This site on a ParA family protein from Pseudoalteromonas poses a mixed chemical problem. Its helices carry nonpolar isoleucine, leucine and valine side chains among charged lysine, arginine, aspartate and glutamate. A binder has to cover the greasy surface while leaving each nearby charge either water or a polar partner.

Target sequence: MIIVLAHQKGGVGKTTTALNLVEIMKPDIIIDQDAHDGISFLNEYREPGNKLNVIHGLDKASMIKTLRQSEQGKTIVVDCGGFDSDVNRVAIALADVVLVPSNDDIKEVKGLNRFNDMLVEISNDLGEQQVGHVFLTRTHPSRKHFEDFEGFVNEMSHLKMLSTRIPTSKFHNIAHFEGVGVTAHRKTKYSDAARDIKALAKEVTLLLESKKDEQ

Starting nanobody (VHH): EVKLVESGGGLVQPGGSLRLSCAASGGSVIMSSNGWYRQTPGKQRDLVADIFTKIVINYGDSVKGRFTISRDNTKNTVYLQMNSLKPEDTAVYYCARRPGSRRDFLRRDWAYWGQGTQVTVSS

Backbone model:
């Protein structure tokens, strides 16, 4: 199975979400396309016996070659770098699930519209619909209503909302000092942040199971 | 049923160019993986190039930068533009197609093969 995390603009907690998801899901391969401080960087802080299998900076041909390992039953997570590139479009085209972290800022709405246009182009070239699964990140912990943002996403032809929301939390940073996800750190594993990530992982797993039945 | 017919092979001098075509009757180039393979006597068929979408394209190492695969959806046809040809490119070239979703592109068990077209590069 191939899971792709993509974002339309920086600063939306994509690397934090990627690290947290791979900590729970334990994929066979992690592809880090971030130019700087991605999962590859955080992996350096992990204990030697607890390193992730991270591949950094693949070109288009290497991306295709690596993603073919999913035919052997491997689970692969791609953390896309940048907003739009040929390498990212390859990963998105081949993905079983595309995850799109976003906040409810007005700048994100414009970026999501551009991301939807890219999914339309990819879908037309595929001959089938590729969908981006949007979830809210960096929300205020006390805020529970996002009707305007959700309404916008529901109007997009190739975007769908996930139910899970990932509020801002200092617990992510505490776990990051050891290069681990919030669910794996002794000070954070019972937090609300860990619970929210577990809920996200559950939704992603359900999406993957629905794709597995289509095989 | 899908039938694949290659054309455009022939004799060319080193450094020359050829364009191969793979016309299909039946099926659709959309929702399909399409590929070119080549075979010399006594050897297995080697991947030359495959195309699933206009951005999901792969080339064999020996042909990168010299060969270009493309498709024309309205003509249900796949092309292989071969430039800077070398004697080592001499082979029978086969087109192949696998209908299916994007997951089927990651599988290389091709459902349909053409009859082949000879390419000969010699001075």
């Amino acid at each position: 199975m191939i899971i792709v995390l993509a974002h339309q603009k920086g600063g939306v907690g994509k690397t934090t979400t990627a690290l947290n998801l791979v900590e729970i899901m334990k994929p066979d391969i992690i592809i880090d396309q971030d130019a700087h401080d991605g999962i590859s960087f955080l992996n350096e802080y992990r204990e030697p016996g607890n390193k992730l299998n991270v591949i950094h900076g693949l070109d288009k041909a290497s991306m295709i070659k690596t993603l073919r390992q999913s035919e052997q039953g491997k689970t692969i997570v791609v953390d896309c770098g940048g907003f739009d590139s040929d390498v990212n479009r390859v990963a998105i085209a081949l993905a079983d699930v595309v995850l799109v972290p976003s906040n409810d800022d007005i700048k994100e709405v414009k970026g999501l519209n551009r991301f939807n246009d890219m999914l339309v182009e990819i879908s037309n070239d595929l001959g089938e619909q590729q969908v981006g699964h949007v979830f809210l990140t960096r929300t205020h912990p006390s805020r529970k209503h996002f009707e305007d943002f959700e309404g916008f996403v529901n109007e997009m032809s190739h975007l769908k909302m996930l139910s899970t929301r990932i509020p801002t939390s200092k617990f992510h940073n505490i776990a990051h000092f050891e290069g681990v996800g919030v669910t794996a750190h002794r000070k954070t594993k019972y937090s609300d942040a860990a619970r929210d990530i577990k809920a996200l992982a559950k939704e992603v797993t359900l999406l993957l199971e629905s794709k597995k039945d289509e095989q | 049923e899908v039938k694949l017919v290659e054309s455009g092979g022939g004799l060319v001098q080193p450094g020359g160019s050829l364009r191969l075509s793979c016309a299909a009757s039946g099926g659709s180039v959309i929702m399909s993986s399409n590929g070119w393979y080549r075979q010399t006597p006594g050897k297995q068929r080697d991947l030359v190039a495959d195309i699933f979408t206009k951005i999901v394209i792969n080339y064999g190492d020996s042909v990168k930068g010299r060969f270009t695969i493309s498709r024309d959806n309205t003509k249900n046809t796949v092309y292989l533009q071969m430039n800077s040809l070398k004697p080592e490119d001499t082979a029978v070239y086969y087109c192949a197609r696998r209908p299916g979703s994007r997951r089927d592109f990651l599988r290389r068990d091709w459902a349909y093969w053409g009859q082949g077209t000879q390419v000969t590069v010699s001075s």

Numbering runs sequentially along each chain and follows no antibody scheme. Every structure here is predicted, and every binding outcome is inferred from those structures rather than measured. Each design edits the baseline, meaning the best design so far. The first baseline is the starting nanobody, which has no reliable placement on the target.

## Design 1: positions 31, 55 and 108

With glycine in place of Met31 (CDR1), valine in place of Ile55 (CDR2) and glutamine in place of Arg108 (CDR3), predicted affinity increases. Gly31 grazes target Leu126 and Gly127, Val55 rests against target Arg89 and hydrogen-bonds through its backbone to target Lys60, and Gln108 lies against target Arg68. The edits arrive together, with no earlier pose for comparison, so none can be credited here. All three carry forward.

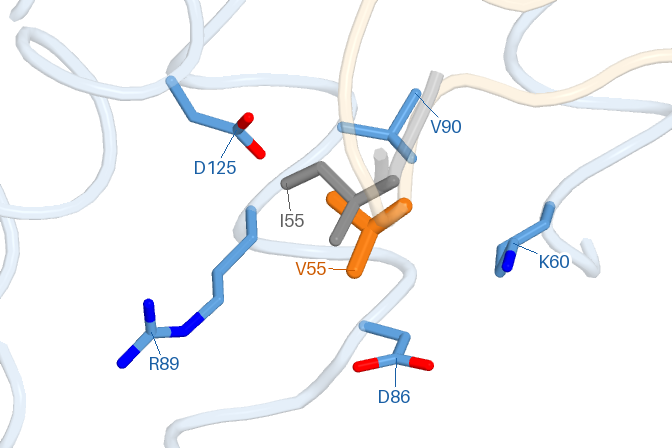
Valine in place of Ile55 near target Lys60, Asp86, Arg89 and Val90, with the old side chain gray, the new one orange and target residues blue. These views use one predicted model apiece and draw its polar contacts as dashes; the text follows the consensus of the predictions, so the two can differ.

## Design 2: position 54

Serine in place of Lys54 in CDR2 is computed to be favorable. Both residues hydrogen-bond to target Asp125 through the backbone, but where the lysine side chain only leans on it, serine adds a hydrogen bond. A short hydroxyl seems to suit this carboxylate better than a long cation that forms no salt bridge. Binder Gly31 also gains a main-chain hydrogen bond with target Leu126. Ser54 joins the baseline.

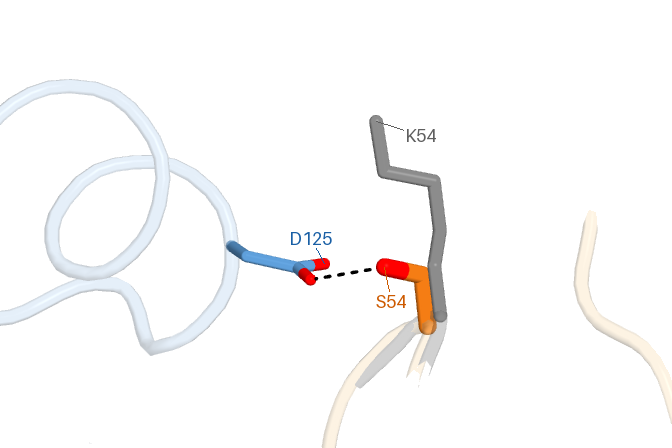
Serine in place of Lys54, beside target Asp125.

## Design 3: position 102

With leucine in place of Arg102 in CDR3, predicted affinity falls sharply. Arginine lies against target Leu94 and Ala95 and hydrogen-bonds to the Ala95 backbone. Leucine keeps only the Leu94 contact, and binder Leu106 loses target Leu67 and Leu94. The position probably needs reach and a polar tip as well as hydrocarbon. Arg102 stays.

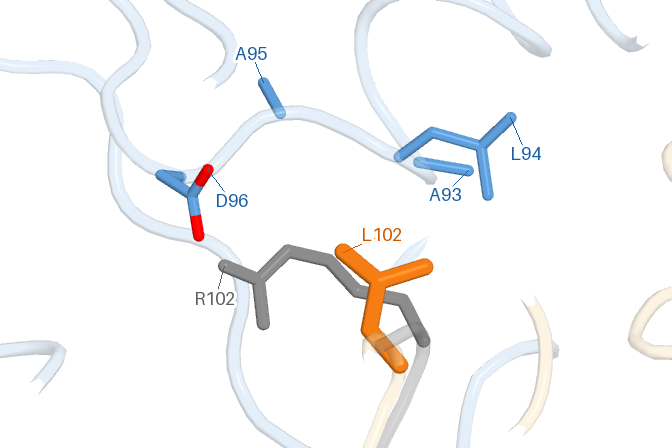
Leucine in place of Arg102, with target Ala93, Leu94, Ala95 and Asp96.

## Design 4: position 58

Threonine in place of Asn58 in CDR2 gives higher predicted affinity and is kept. Asparagine only brushes target Arg68, while threonine also brushes target Ile64, perhaps helped by its methyl group. Binder Leu106 trades contact with target Leu67 for a backbone hydrogen bond to target Arg68. These small shifts do not clearly explain the gain.

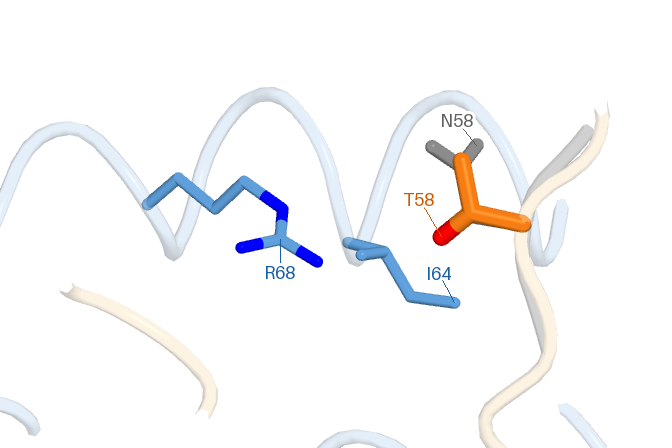
Threonine in place of Asn58, near target Ile64 and Arg68.

## Design 5: positions 54, 57 and 103

Histidine in place of Ser54 and methionine in place of Ile57 in CDR2, with glutamate in place of Arg103 in CDR3, are computed to be strongly unfavorable. His54 retains the hydrogen bonding to target Asp125, and Met57, like isoleucine, hardly meets target Ile64. Glu103 hydrogen-bonds to target Gln215 but turns a salt bridge with target Asp96 into a close pairing of negative charges. Binder Val55 also loses target Asp86 and Arg89. Repulsion is a plausible cause, though it is not isolated. The baseline stands.

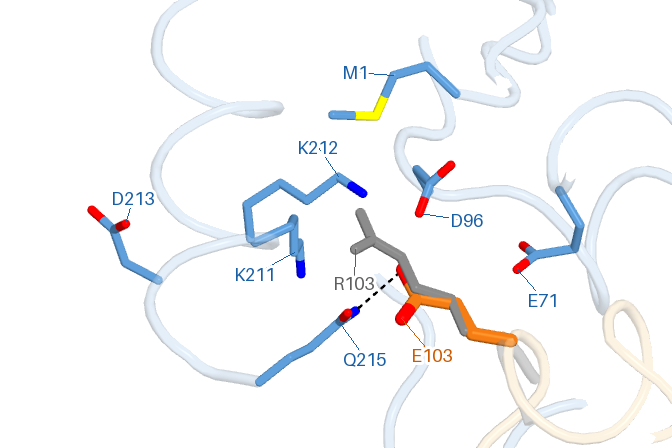
Glutamate in place of Arg103, with target residues including Met1, Asp96 and Gln215.

## Design 6: position 103

Glutamine in place of Arg103 leaves predicted affinity about the same. Contact with target Met1 and the salt bridge to target Asp96 give way to contact and a hydrogen bond with target Gln215. The bridge therefore appears replaceable, and its loss alone is unlikely to explain design 5. The baseline keeps arginine.

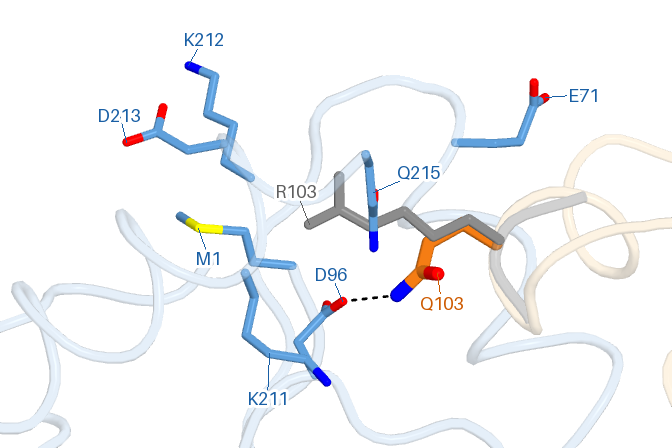
Glutamine in place of Arg103, with target residues including Met1, Asp96 and Gln215.

## Design 7: position 105

With tryptophan in place of Phe105 in CDR3, predicted affinity rises. Both rings sit against target Ile64, Arg68 and Leu94, and the larger indole probably covers this patch, including the arginine's hydrocarbon stem, more fully. Binder Arg102 gains a backbone hydrogen bond to target Glu128. The improvement comes even though backbone hydrogen bonds to target Arg68 disappear, as does the salt bridge from binder Arg107 to target Glu71. Trp105 carries forward.

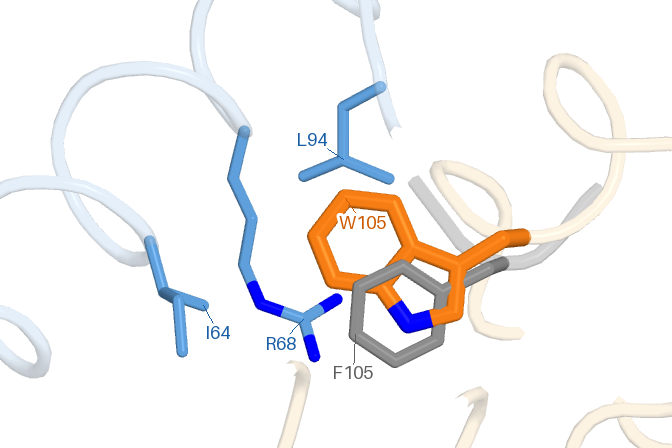
Tryptophan in place of Phe105, against target Ile64, Arg68 and Leu94.

## Design 8: positions 101 and 110

Glycine in place of Ser101 and phenylalanine in place of Trp110, both in CDR3, are computed to be favorable. Ser101 only skims target Glu128, and neither Gly101 nor either ring at 110 touches the target consistently. Trp105 gains a backbone hydrogen bond to target Arg68, while other polar contacts lapse, including binder Asp50's salt bridge to that arginine. The contacts do not explain the gain, which may reflect loop shape. Both edits enter the baseline.

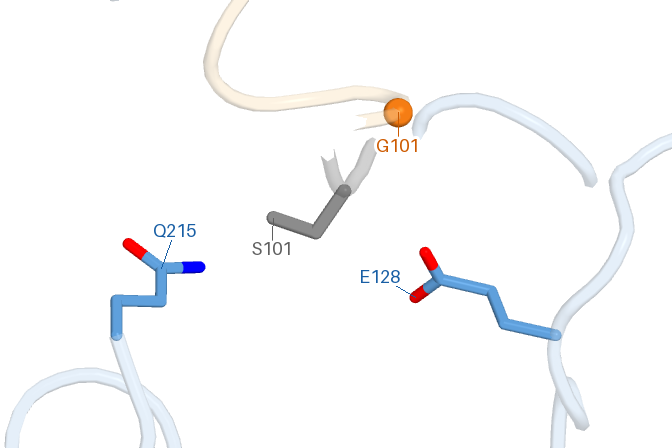
Glycine in place of Ser101, with target Glu128 and Gln215.

## Design 9: positions 58, 105 and 109

With asparagine in place of Thr58, valine in place of Trp105 and serine in place of Asp109, predicted affinity is much lower. Asn58 makes firmer contact with target Ile64, and CDR3 position 109 stays off the interface. Val105 keeps the backbone hydrogen bond to target Arg68 but gives up the ring's packing against target Ile64, Arg68 and Leu94. That loss is a likely cause, although this design cannot separate the edits. None is kept.

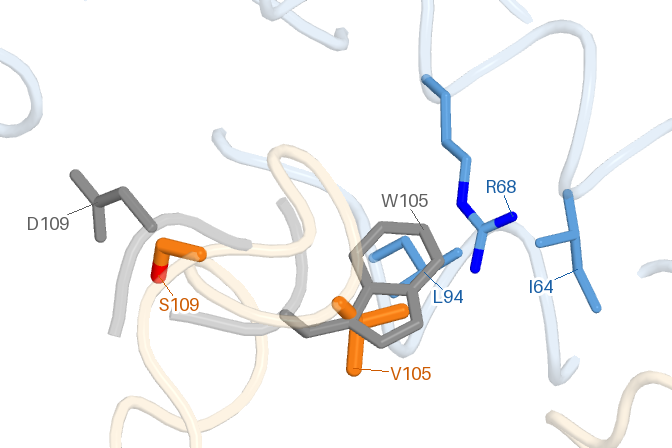
Valine in place of Trp105 and serine in place of Asp109, with target Ile64, Arg68 and Leu94.

## Design 10: position 105

When valine in place of Trp105 is the only edit, predicted affinity again decreases steeply. The same packing vanishes while the backbone hydrogen bond survives, and a salt bridge gained between binder Arg103 and target Asp96 does not compensate. Valine is hydrophobic but apparently too short to span the patch, which could by itself account for design 9. Trp105 remains.

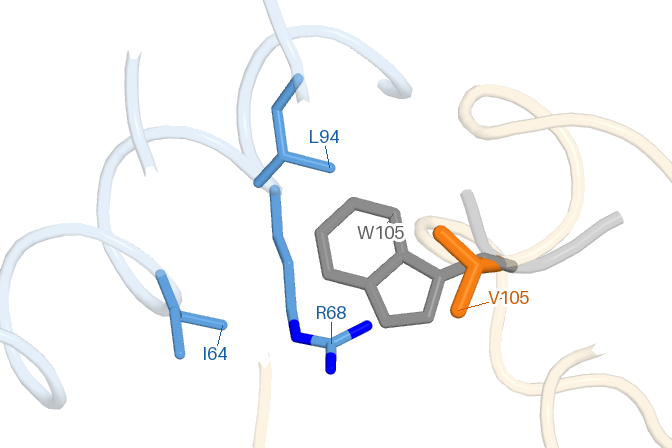
Valine in place of Trp105, with target Ile64, Arg68 and Leu94.

## Design 11: position 54

With threonine in place of Ser54, predicted affinity is essentially unchanged. Threonine preserves the backbone and side-chain hydrogen bonds to target Asp125 and adds some packing against it. The shared hydroxyl seems to be what matters, and the extra methyl is simply tolerated. The baseline retains serine.

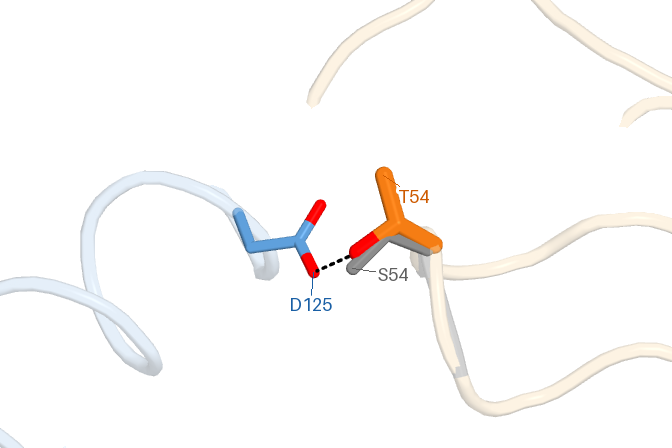
Threonine in place of Ser54, beside target Asp125.

## Design 12: position 53

Isoleucine in place of Thr53 in CDR2 is computed to be highly unfavorable. Both side chains contact target Asp125 and Leu126, and the only loss is between binder Val55 and target Asp86, so the contacts explain little. A larger, wholly nonpolar group may crowd the loop or shield the Asp125 carboxylate from water. Thr53 stays.

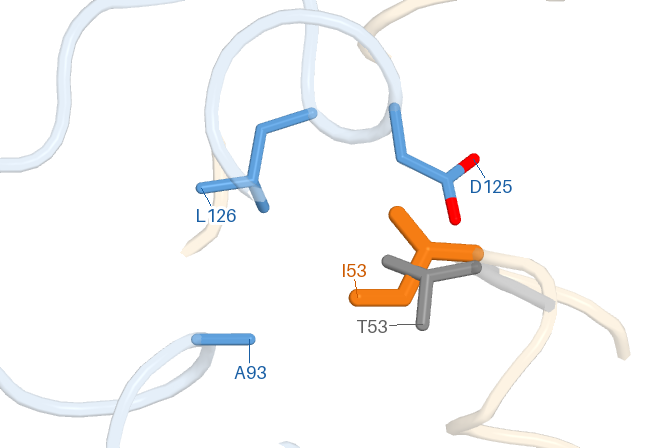
Isoleucine in place of Thr53, with target Ala93, Asp125 and Leu126.

## Design 13: positions 105, 106 and 108

CDR3 takes leucine in place of Trp105, serine in place of Leu106 and tryptophan in place of Gln108, and predicted affinity falls a long way. Leu105 leaves the patch that the indole covers and merely grazes target Glu71. Ser106 loses leucine's contacts with target Arg68 and Glu71, and Trp108 loses glutamine's contact with Arg68. This stretch largely disengages, and a tryptophan further along does not rescue it, though no single edit can be blamed. All three are dropped.

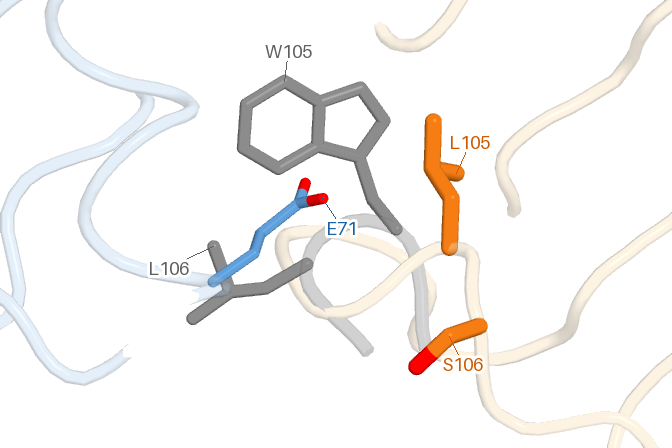
Leucine in place of Trp105 and serine in place of Leu106 near target Glu71, with the old binder laid onto the new pose.

## Design 14: positions 30 and 105

Tyrosine in place of Ile30 in CDR1, together with glutamate in place of Trp105, gives far lower predicted affinity. Either residue at 30 only skims target Asn124 through Gly127. Glu105 forms a salt bridge with target Arg68 but abandons target Ile64 and Leu94. The edits are not separated, yet alongside design 10 this suggests that a charge pair cannot replace broad aromatic packing. The baseline is unchanged.

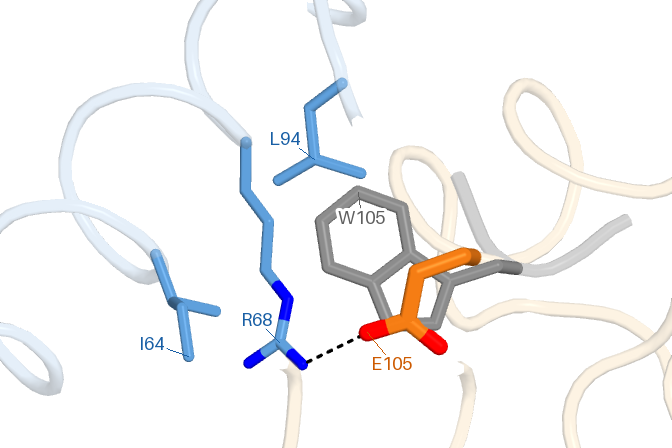
Glutamate in place of Trp105, with target Ile64, Arg68 and Leu94.

## Design 15: position 31

With methionine in place of Gly31, restoring the starting residue, predicted affinity decreases greatly. Methionine makes more contact than glycine, lying against target Gly127 and Glu128 with a main-chain hydrogen bond to target Leu126. However, binder Arg102 trades its polar links to target Leu94 and Asp96 for others to Ala95 and Glu128, and Trp105 loses its backbone hydrogen bond to target Arg68. Bulk in CDR1 may thus disturb how CDR3 sits. Gly31 is retained.

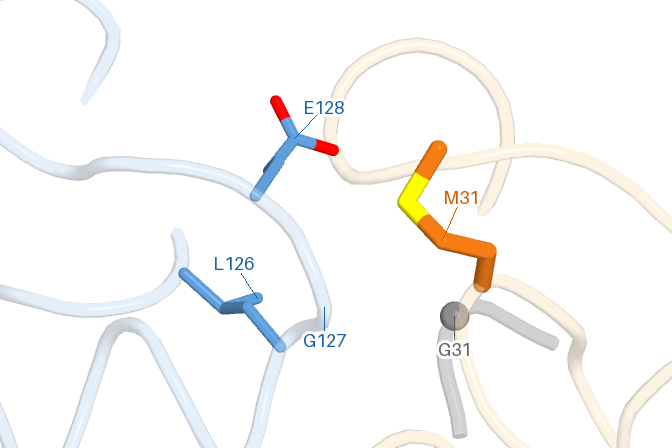
Methionine in place of Gly31, beside target Leu126, Gly127 and Glu128.

## Design 16: position 57

Lysine in place of Ile57 is computed to be unfavorable. Both residues make only glancing contact with target Ile64. Binder Thr58 gains a hydrogen bond to target Arg68, but binder Arg102 loses its bond to the target Leu94 backbone and comes near the like charge of target Lys211. The cost may be indirect, since the local contacts do not explain it. Ile57 stays.

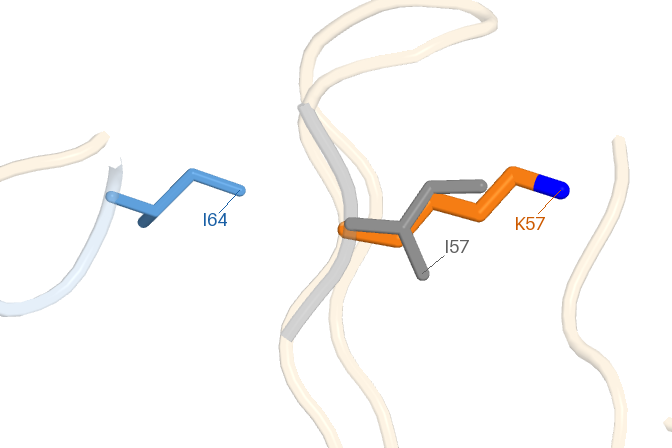
Lysine in place of Ile57, near target Ile64.

## The resulting design

Design 8 is the best overall, with a confidently modelled interface and far higher predicted affinity than the start. It carries the edited residues Gly31, Ser54, Val55, Thr58, Gly101, Trp105, Gln108 and Phe110.

Final sequence: EVKLVESGGGLVQPGGSLRLSCAASGGSVIGSSNGWYRQTPGKQRDLVADIFTSVVITYGDSVKGRFTISRDNTKNTVYLQMNSLKPEDTAVYYCARRPGGRRDWLRQDFAYWGQGTQVTVSS

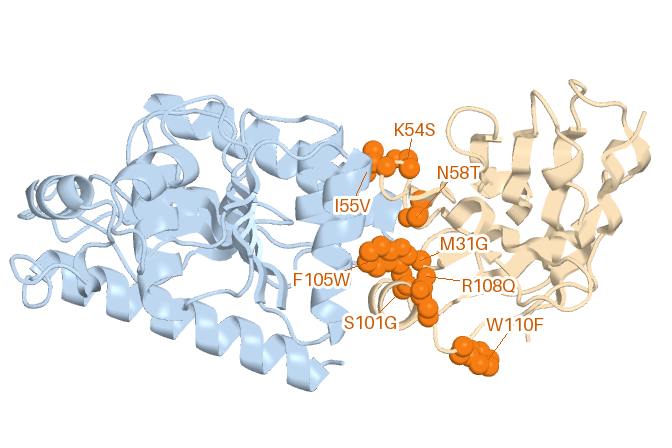
The whole final complex, with the target pale blue, the binder pale orange and side chains that differ from the start as orange spheres.

## What this target wants

In CDR3, the predictions favor a large aromatic at 105, tryptophan over phenylalanine, spanning target Ile64, Arg68 and Leu94. Binder Leu106 and Gln108 add contact with that arginine. At 102 they favor arginine, which reaches the target's Leu94 backbone and Asp96 carboxylate, whereas 103 also accepts neutral glutamine.

In CDR2, they favor threonine at 53 and a small hydroxyl side chain, serine or threonine, at 54. Both positions face target Asp125, which also pairs with the binder's framework Arg71. Binder Phe52, Val55 and Val56 supply nonpolar contact across target Ile64, Val90, Leu94 and Leu126, though none of these or Arg71 is tested alone. In CDR1, glycine is preferred at 31.

The predictions argue against shrinking 105 to valine, or placing leucine at 102, isoleucine at 53, methionine at 31 or lysine at 57. Glutamate at 103 or 105 is also suspect, on evidence from combined edits only. Added contacts are no guarantee of higher predicted affinity, especially when they come at the expense of those made by Arg102 and Trp105.